Nanobody mutations against peptidyl-prolyl cis-trans isomerase

Target, peptidyl-prolyl cis-trans isomerase: MVQALQTLLPARILPQCPAMVSPTVFFNIAVDGEPLGRVSFELFADKFPKTAENFRAPSTGEKGFGYEVSCFHRIIPGFMCQGGDFTRHSGTGGKSIYGEKFDDENFILKHTGPGILSMANAGPNTNGSQFFICAAKTEWLDGKHVVFGKVKEGMNVVEAMERLGSRHGKTSKEITVADCGQI

Starting nanobody, numbered sequentially along the chain: EVQLVESGGGLVQPGGSLRLSCAASGFTVSSYDMAWFRQAPGKEREGVSGIDEGGDDTYYADSVKGRFTISSDNAKNTVYLQMNSLRPEDTAVYYCARLVGFSPQPQTEDDAPYWGKGTLVTVSS

Backbone model:
């Protein structure tokens, strides 16, 4: 009886297509104002609804502020590309869509390799708008930074950005989000 | 296997000096940026001093500038911290770390994937 009822459930109640569950955001990257290419991100909204929305909304600009024209202010080859300070443009600012800061949502996912999208912070429960894209496995950050997405397409663009960084984090050219949105 | 072993800590009077050593194995010190951190009782760990792979750039926290000197000996694969004019507030466990990048700003734990177990420095009369 119970077994027969389970077999009668329509397929549309069953697992969703991954593309329908995960928002996709794009950044069009420029170097000293010249187009470099597009990076797109898959945001893991099922496991990170609060953190994913905090990245998605500023990517569309729908709240009147966001990542458009913001820079990647700190890029360290072999480590990561960091950006998202749209209030001070230096690494000292940024804000969340929930206020100044918000709590670490969870640490279910790990910094497993290139293309991981994670939140920058200034210690526990200090998430604003700054984020980083991993250029390598960064396992010592596990449990300290919230992983909430990954590069979907354009890892070659991230690799080109990485080459414009330095061991001190200063970039050799200005690297900006010339345009961004949701796909 | 990357390992960092600190030594040279101990009890010293205010105004005294100590030299800490950090013996590295599993990598060549001259190929990486290195730093010293410390953690005083009841405080967060803080960056003290750093040195880039070439030895050309150094960093010192404001609280130790003019008193502490970081250096390296590539032949011994060792980093040193010379601590002069020690004060009671310098009492802490001192850690050697290998950095993923170097900055003239204070270093944080996020920049340091590899750490030693630390050496205790106590400054008291």

All structures and effects on binding described here come from computation, not from experiment.

1. Problem: What happens when the nanobody's CDR3 loop takes the mutation F102M? Solution: The variant is predicted to bind much more weakly than its parent, the starting design, and is dropped. F102 packs against target H168, and its backbone hydrogen-bonds to the backbone of target R167. The variant has no reliable modelled placement, so its contacts cannot be read. Methionine keeps the same backbone groups, which suggests that the flat, rigid ring is what is missed.

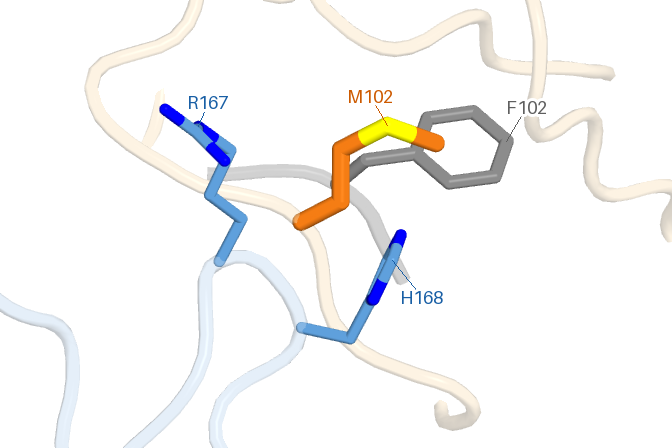
F102M beside target R167 and H168, with the old side chain gray, the new one orange and target residues blue. The close-ups each come from a single predicted structure, whose polar contacts are dashed; some don't hold up in repeat predictions, and the text doesn't count them.

2. Problem: How does the parent respond to D33Q in CDR1 together with D110G in CDR3? Solution: Predicted binding is far weaker, and the parent stays. D33 forms a salt bridge with target R167, which neutral glutamine cannot reproduce. D110 hydrogen-bonds to target H145, lies against it and target L141, and bonds through its backbone to target W140. Glycine removes that side chain and may loosen the loop. The variant's position is uncertain, and either mutation could be responsible.

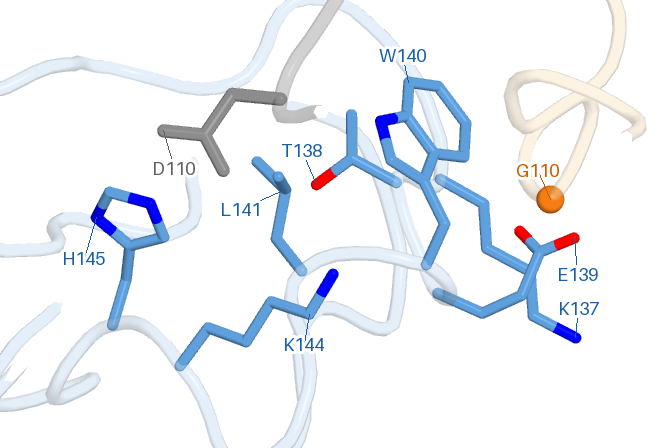
D110G near target W140, L141, K144 and H145, with the variant laid onto the parent's pose.

3. Problem: What does F102L, a branched side chain in place of the ring, do? Solution: This variant is expected to bind much more weakly and is set aside. No dependable arrangement emerges to replace the packing of F102 on target H168. Leucine and methionine are both hydrophobic, so hydrophobicity alone seems insufficient here.

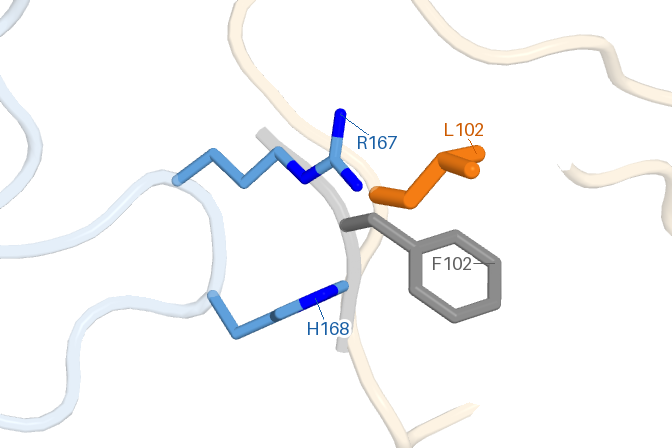
F102L next to target R167 and H168.

4. Problem: What follows from pairing E109W and P113L, both in CDR3? Solution: The pair is predicted to bind far more weakly, so neither mutation is kept. Tryptophan cannot maintain the salt bridge from E109 to target K144. Leucine replaces a proline that rests on target W140, and it restrains the backbone less. Both are plausible costs, but the model cannot place the variant with confidence, and the two effects are not separated.

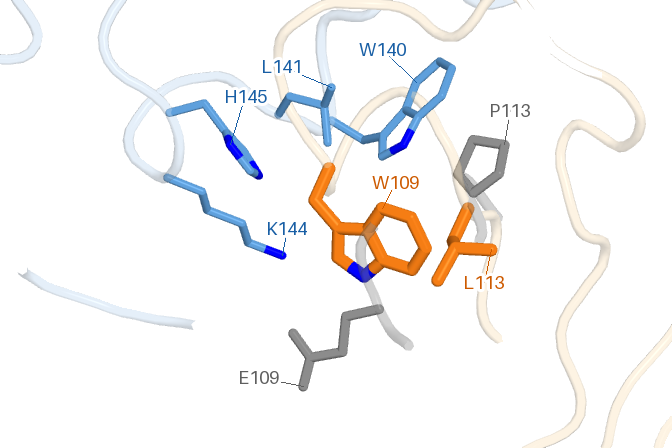
E109W and P113L near target W140, L141, K144 and H145, with the variant overlaid on the parent's pose.

5. Problem: How does a variant with D52Y in CDR2 and E109Q in CDR3 fare? Solution: It is modelled as binding much more weakly, and the parent is retained. D52 only grazes target H168, while E109 pairs with the positive charge of target K144. Glutamine keeps the size of glutamate without its charge, and tyrosine needs much more room than aspartate. With no settled geometry for the variant, lost charge and crowding both remain possible explanations.

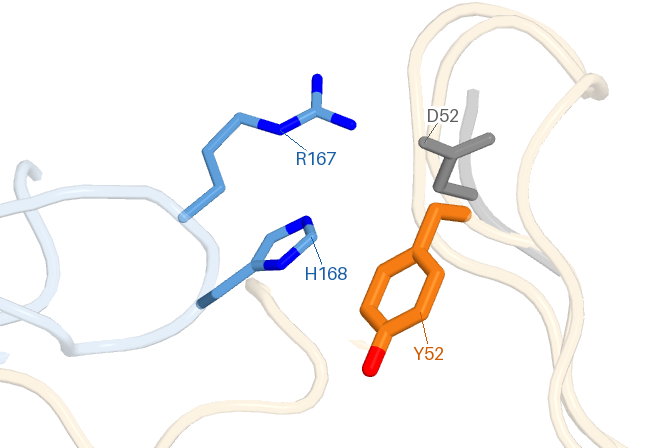
D52Y by target R167 and H168, with the variant superimposed on the parent's pose.

6. Problem: What is the effect of combining F102L with D110R? Solution: The combination is predicted to bind far more weakly and is discarded. It gives up the ring on target H168 and puts a long, positive side chain where aspartate bonds to target H145. Arginine might be repelled by nearby target K144, though the modelled complex is too uncertain to show this. F102L already causes a large loss alone, so little can be learned about D110R.

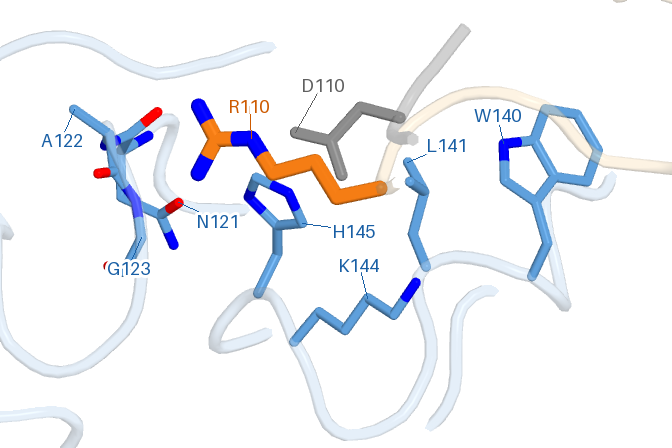
D110R among target N121, A122, W140, L141, K144 and H145, with the variant laid onto the parent's pose.

7. Problem: What happens with D33Y alone in CDR1? Solution: Much weaker binding is predicted, and D33 stays. Tyrosine can stack against arginine in some settings, but here no credible docking replaces the salt bridge with target R167. This single mutation shows that the position is sensitive, probably because it needs a negative charge, a small side chain or both.

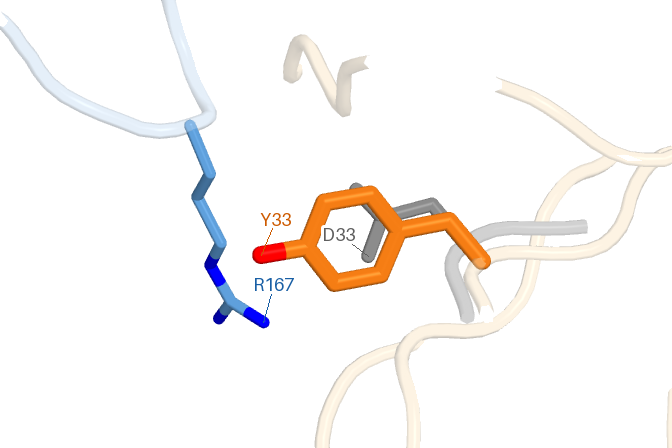
D33Y beside target R167.

8. Problem: How do F102L and P113D behave together? Solution: Together they are expected to bind far more weakly than the parent, which remains in place. The original residues pack on target H168 and W140 respectively, and the variant finds no clear position. Aspartate is generally a poor partner for the nonpolar face of a tryptophan, but F102L could account for the result by itself.

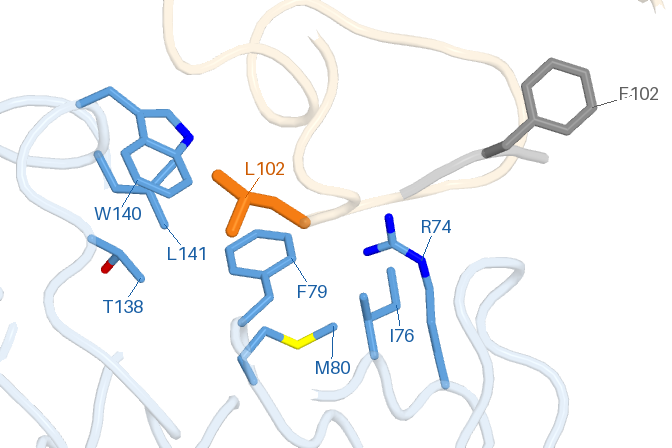
F102L with target R74, I76, F79 and W140 among the residues drawn, and the variant overlaid on the parent's pose.

9. Problem: What does P113V do on its own? Solution: The variant is predicted to bind much more weakly and is not carried forward. P113 sits against target W140, whereas the valine variant has no trustworthy placement. Valine is nonpolar and close to proline in size, so the important feature is probably proline's ring, which both restricts the backbone and offers a compact surface to an aromatic side chain.

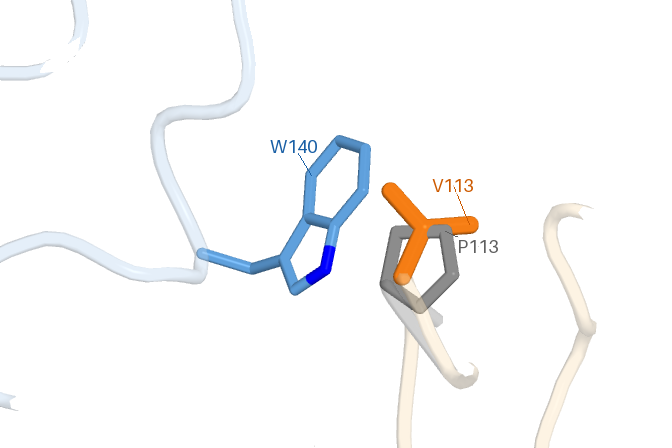
P113V next to target W140.

10. Problem: What comes of two CDR2 mutations, D52Y and D57P? Solution: The variant is computed to bind far more weakly, and both are dropped. Each aspartate makes only marginal contact with target H168, and the variant's contacts cannot be determined, so the contacts do not explain a loss this large. Proline may distort the loop, or tyrosine may crowd it. Removing negative charge near target R167 could also matter.

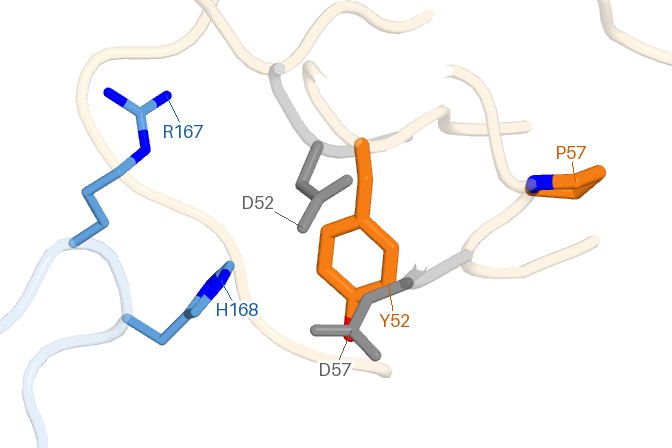
D52Y and D57P near target R167 and H168.

11. Problem: How does E53A in CDR2 perform alongside P113W? Solution: Predicted binding falls sharply, leaving the parent unchanged. E53 lies along target R167 and forms a salt bridge with it, while alanine is short and uncharged. Tryptophan puts a bulky ring system where proline meets target W140. The new complex is poorly defined. Since even valine is disfavored at 113, this result need not mean that E53 is essential.

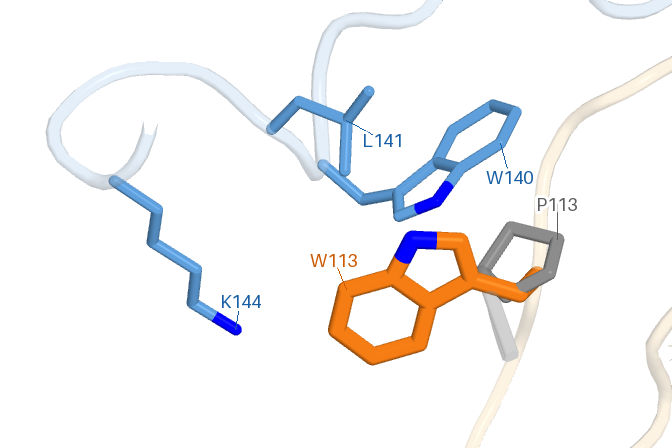
P113W near target W140, L141 and K144, with the variant superimposed on the parent's pose.

12. Problem: What results from F102H with P113I? Solution: This variant is predicted to bind much more weakly and is rejected. The parent's packing on target H168 and W140 has no reliable counterpart in it. Histidine keeps an aromatic ring at 102, although a smaller and more polar one. Isoleucine resembles the valine already tried at 113 and may be enough to cause the loss, so histidine's own effect is unknown.

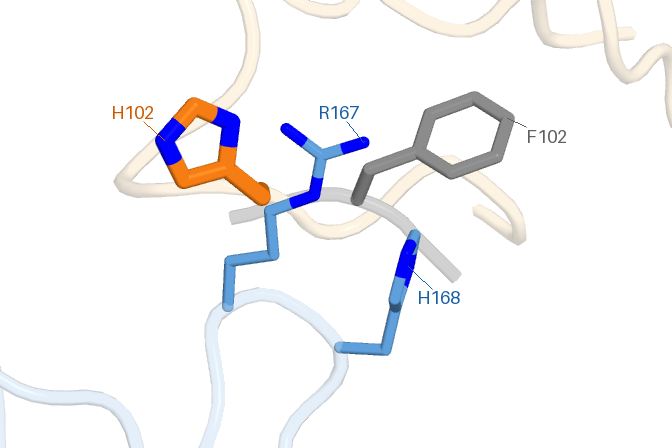
F102H beside target R167 and H168.

13. Problem: Where do D52Y and D110S take the design? Solution: They give a variant expected to bind far more weakly, so the parent stands. Serine can hydrogen-bond, but it is shorter than D110 and may not reach target H145 or cover target L141. Tyrosine replaces the light touch of D52 on target H168. No firm placement is available to check either idea. Every variant containing D52Y has fared poorly, but each also carries another mutation.

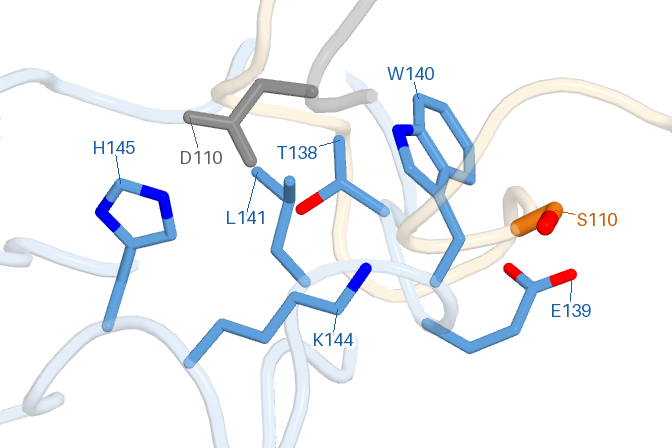
D110S near target W140, L141, K144 and H145, with the variant laid onto the parent's pose.

14. Problem: What is the effect of E53V in CDR2 with V100I in CDR3? Solution: The variant is predicted to bind more tightly and becomes the parent. V53 still packs on target R167, although the salt bridge is gone. I100 lies against target F79 and W140, as valine did, and its extra carbon may fill the space by these aromatic rings more fully. Neither mutation is tested alone, so the gain belongs to the pair, but a charge at 53 is evidently dispensable in this combination.

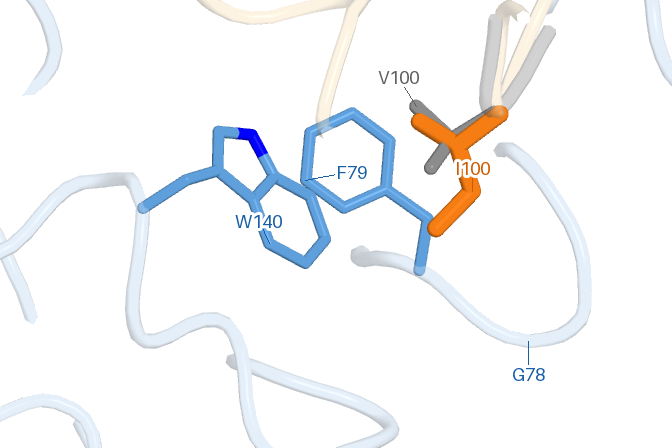
V100I against target G78, F79 and W140.

15. Problem: How does the new parent respond to D111N and P113T in CDR3? Solution: Binding is predicted to be much weaker, and neither mutation is adopted. Asparagine removes the charge that lets D111 form a salt bridge with target R74, and threonine removes the proline ring from target W140. The variant cannot be positioned reliably. Threonine is shaped much like valine, so the change at 113 could explain the loss without any contribution from D111N.

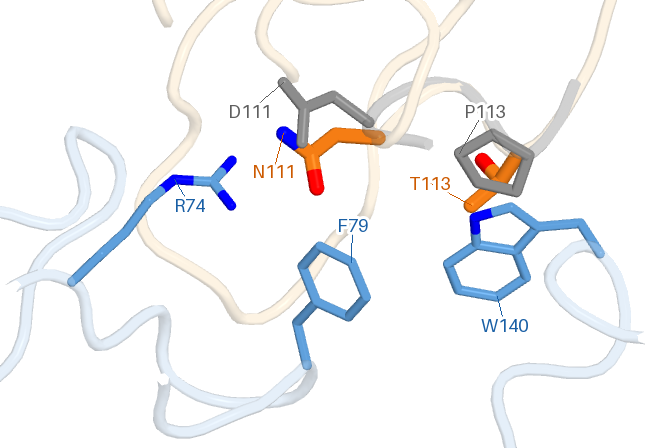
D111N and P113T near target R74, F79 and W140, with the variant overlaid on the parent's pose.

16. Problem: What does D111L do by itself? Solution: Tighter binding is predicted, and this variant takes over as the parent. The salt bridge with target R74 gives way to light contacts with target R74, I76 and F79. Such slight contacts only partly explain the gain. A likely reason is that leucine suits the nonpolar I76 and F79, whereas aspartate must shed water to sit near them. The result also makes lost charge a less likely explanation for variant 15.

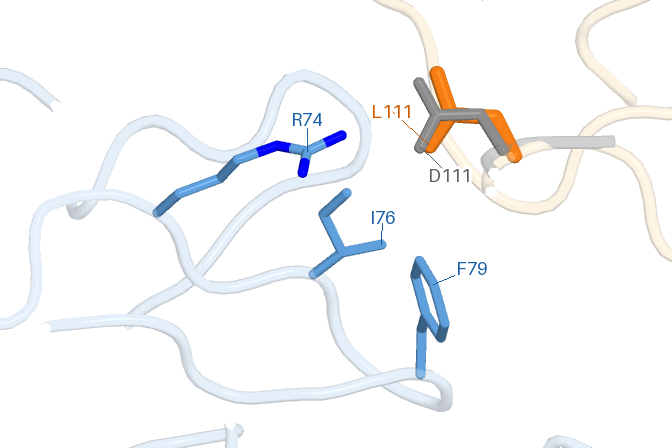
D111L beside target R74, I76 and F79.

17. Problem: What happens when the adjacent CDR3 mutations Q107N and T108F are added? Solution: The variant is expected to bind more tightly, and it becomes the parent. Q107 has no lasting contact with the target, but the shorter N107 hydrogen-bonds to the backbone and side chain of target N121 and packs on target A122. Position 108 makes no persistent contact before or after. The unchanged nanobody residue S103 also gains backbone and side-chain hydrogen bonds to target R74, suggesting that the loop settles differently. F108 might help shape it, so N107 cannot take sole credit.

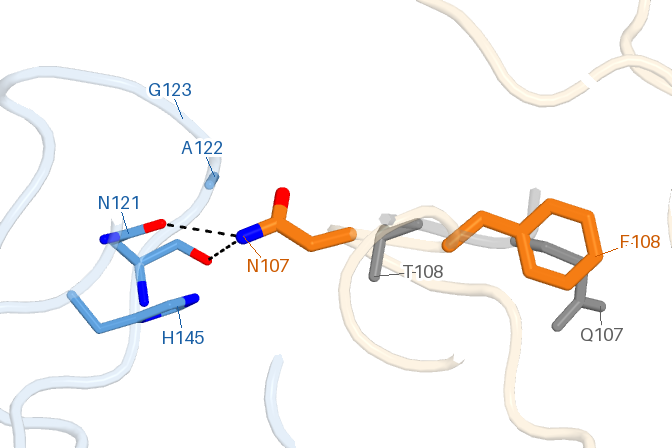
Q107N and T108F near target N121, A122, G123 and H145, with the old nanobody laid onto the new pose.

18. Problem: How does V53E, a return to the starting residue, fare together with S103F in CDR3? Solution: The variant is predicted to bind far more weakly, and the parent is kept. E53 packs on target R167 and regains its salt bridge. F103, however, only brushes target H168, losing the hydrogen bonds that S103 makes to target R74 and to the backbone of H168. Replacing a small hydroxyl-bearing side chain with a large ring is the likelier cause, although the mutations are not separated.

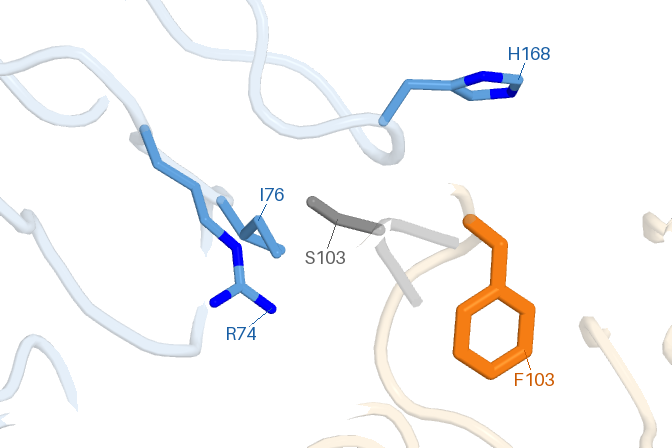
S103F near target R74, I76 and H168.

The best design overall is variant 17, which carries E53V, V100I, Q107N, T108F and D111L. It is predicted to bind much more tightly than the starting nanobody, with a confidently modelled interface.

Final nanobody: EVQLVESGGGLVQPGGSLRLSCAASGFTVSSYDMAWFRQAPGKEREGVSGIDVGGDDTYYADSVKGRFTISSDNAKNTVYLQMNSLRPEDTAVYYCARLIGFSPQPNFEDLAPYWGKGTLVTVSS

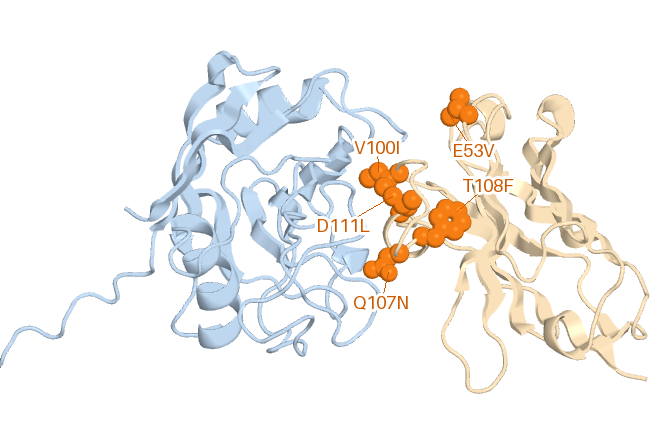
The whole final complex, with the target pale blue, the nanobody pale orange and the side chains that differ from the start as orange spheres.

Around target R167 and H168, the predictions favor small acidic residues and an aromatic ring. In the final model, nanobody D33 and D52 form salt bridges with R167, and D52 also hydrogen-bonds to H168. Nanobody V53 packs on R167, while F102 bonds to the R167 backbone and rests on H168. Avoid tyrosine at 33 and methionine or leucine at 102, each disfavored alone.

At target F79 and W140, the predictions favor nonpolar side chains of suitable shape: nanobody I100 against both, L111 now packed on F79, and P113 on W140. Keep that proline, since every variant replacing it is predicted to bind much more weakly. The salt bridge from position 111 is worth trading for leucine.

Elsewhere, the favored design relies mainly on polar side chains. Nanobody S103 bonds to target R74 and H168, and N107 bonds to target N121, with N107 and P106 packed on target A122. Nanobody E109 pairs with target K144, and D110 engages target W140, L141 and H145. The predictions argue for avoiding bulk at 52 and 103 and retaining the acids at 109 and 110, although this evidence comes only from paired mutations.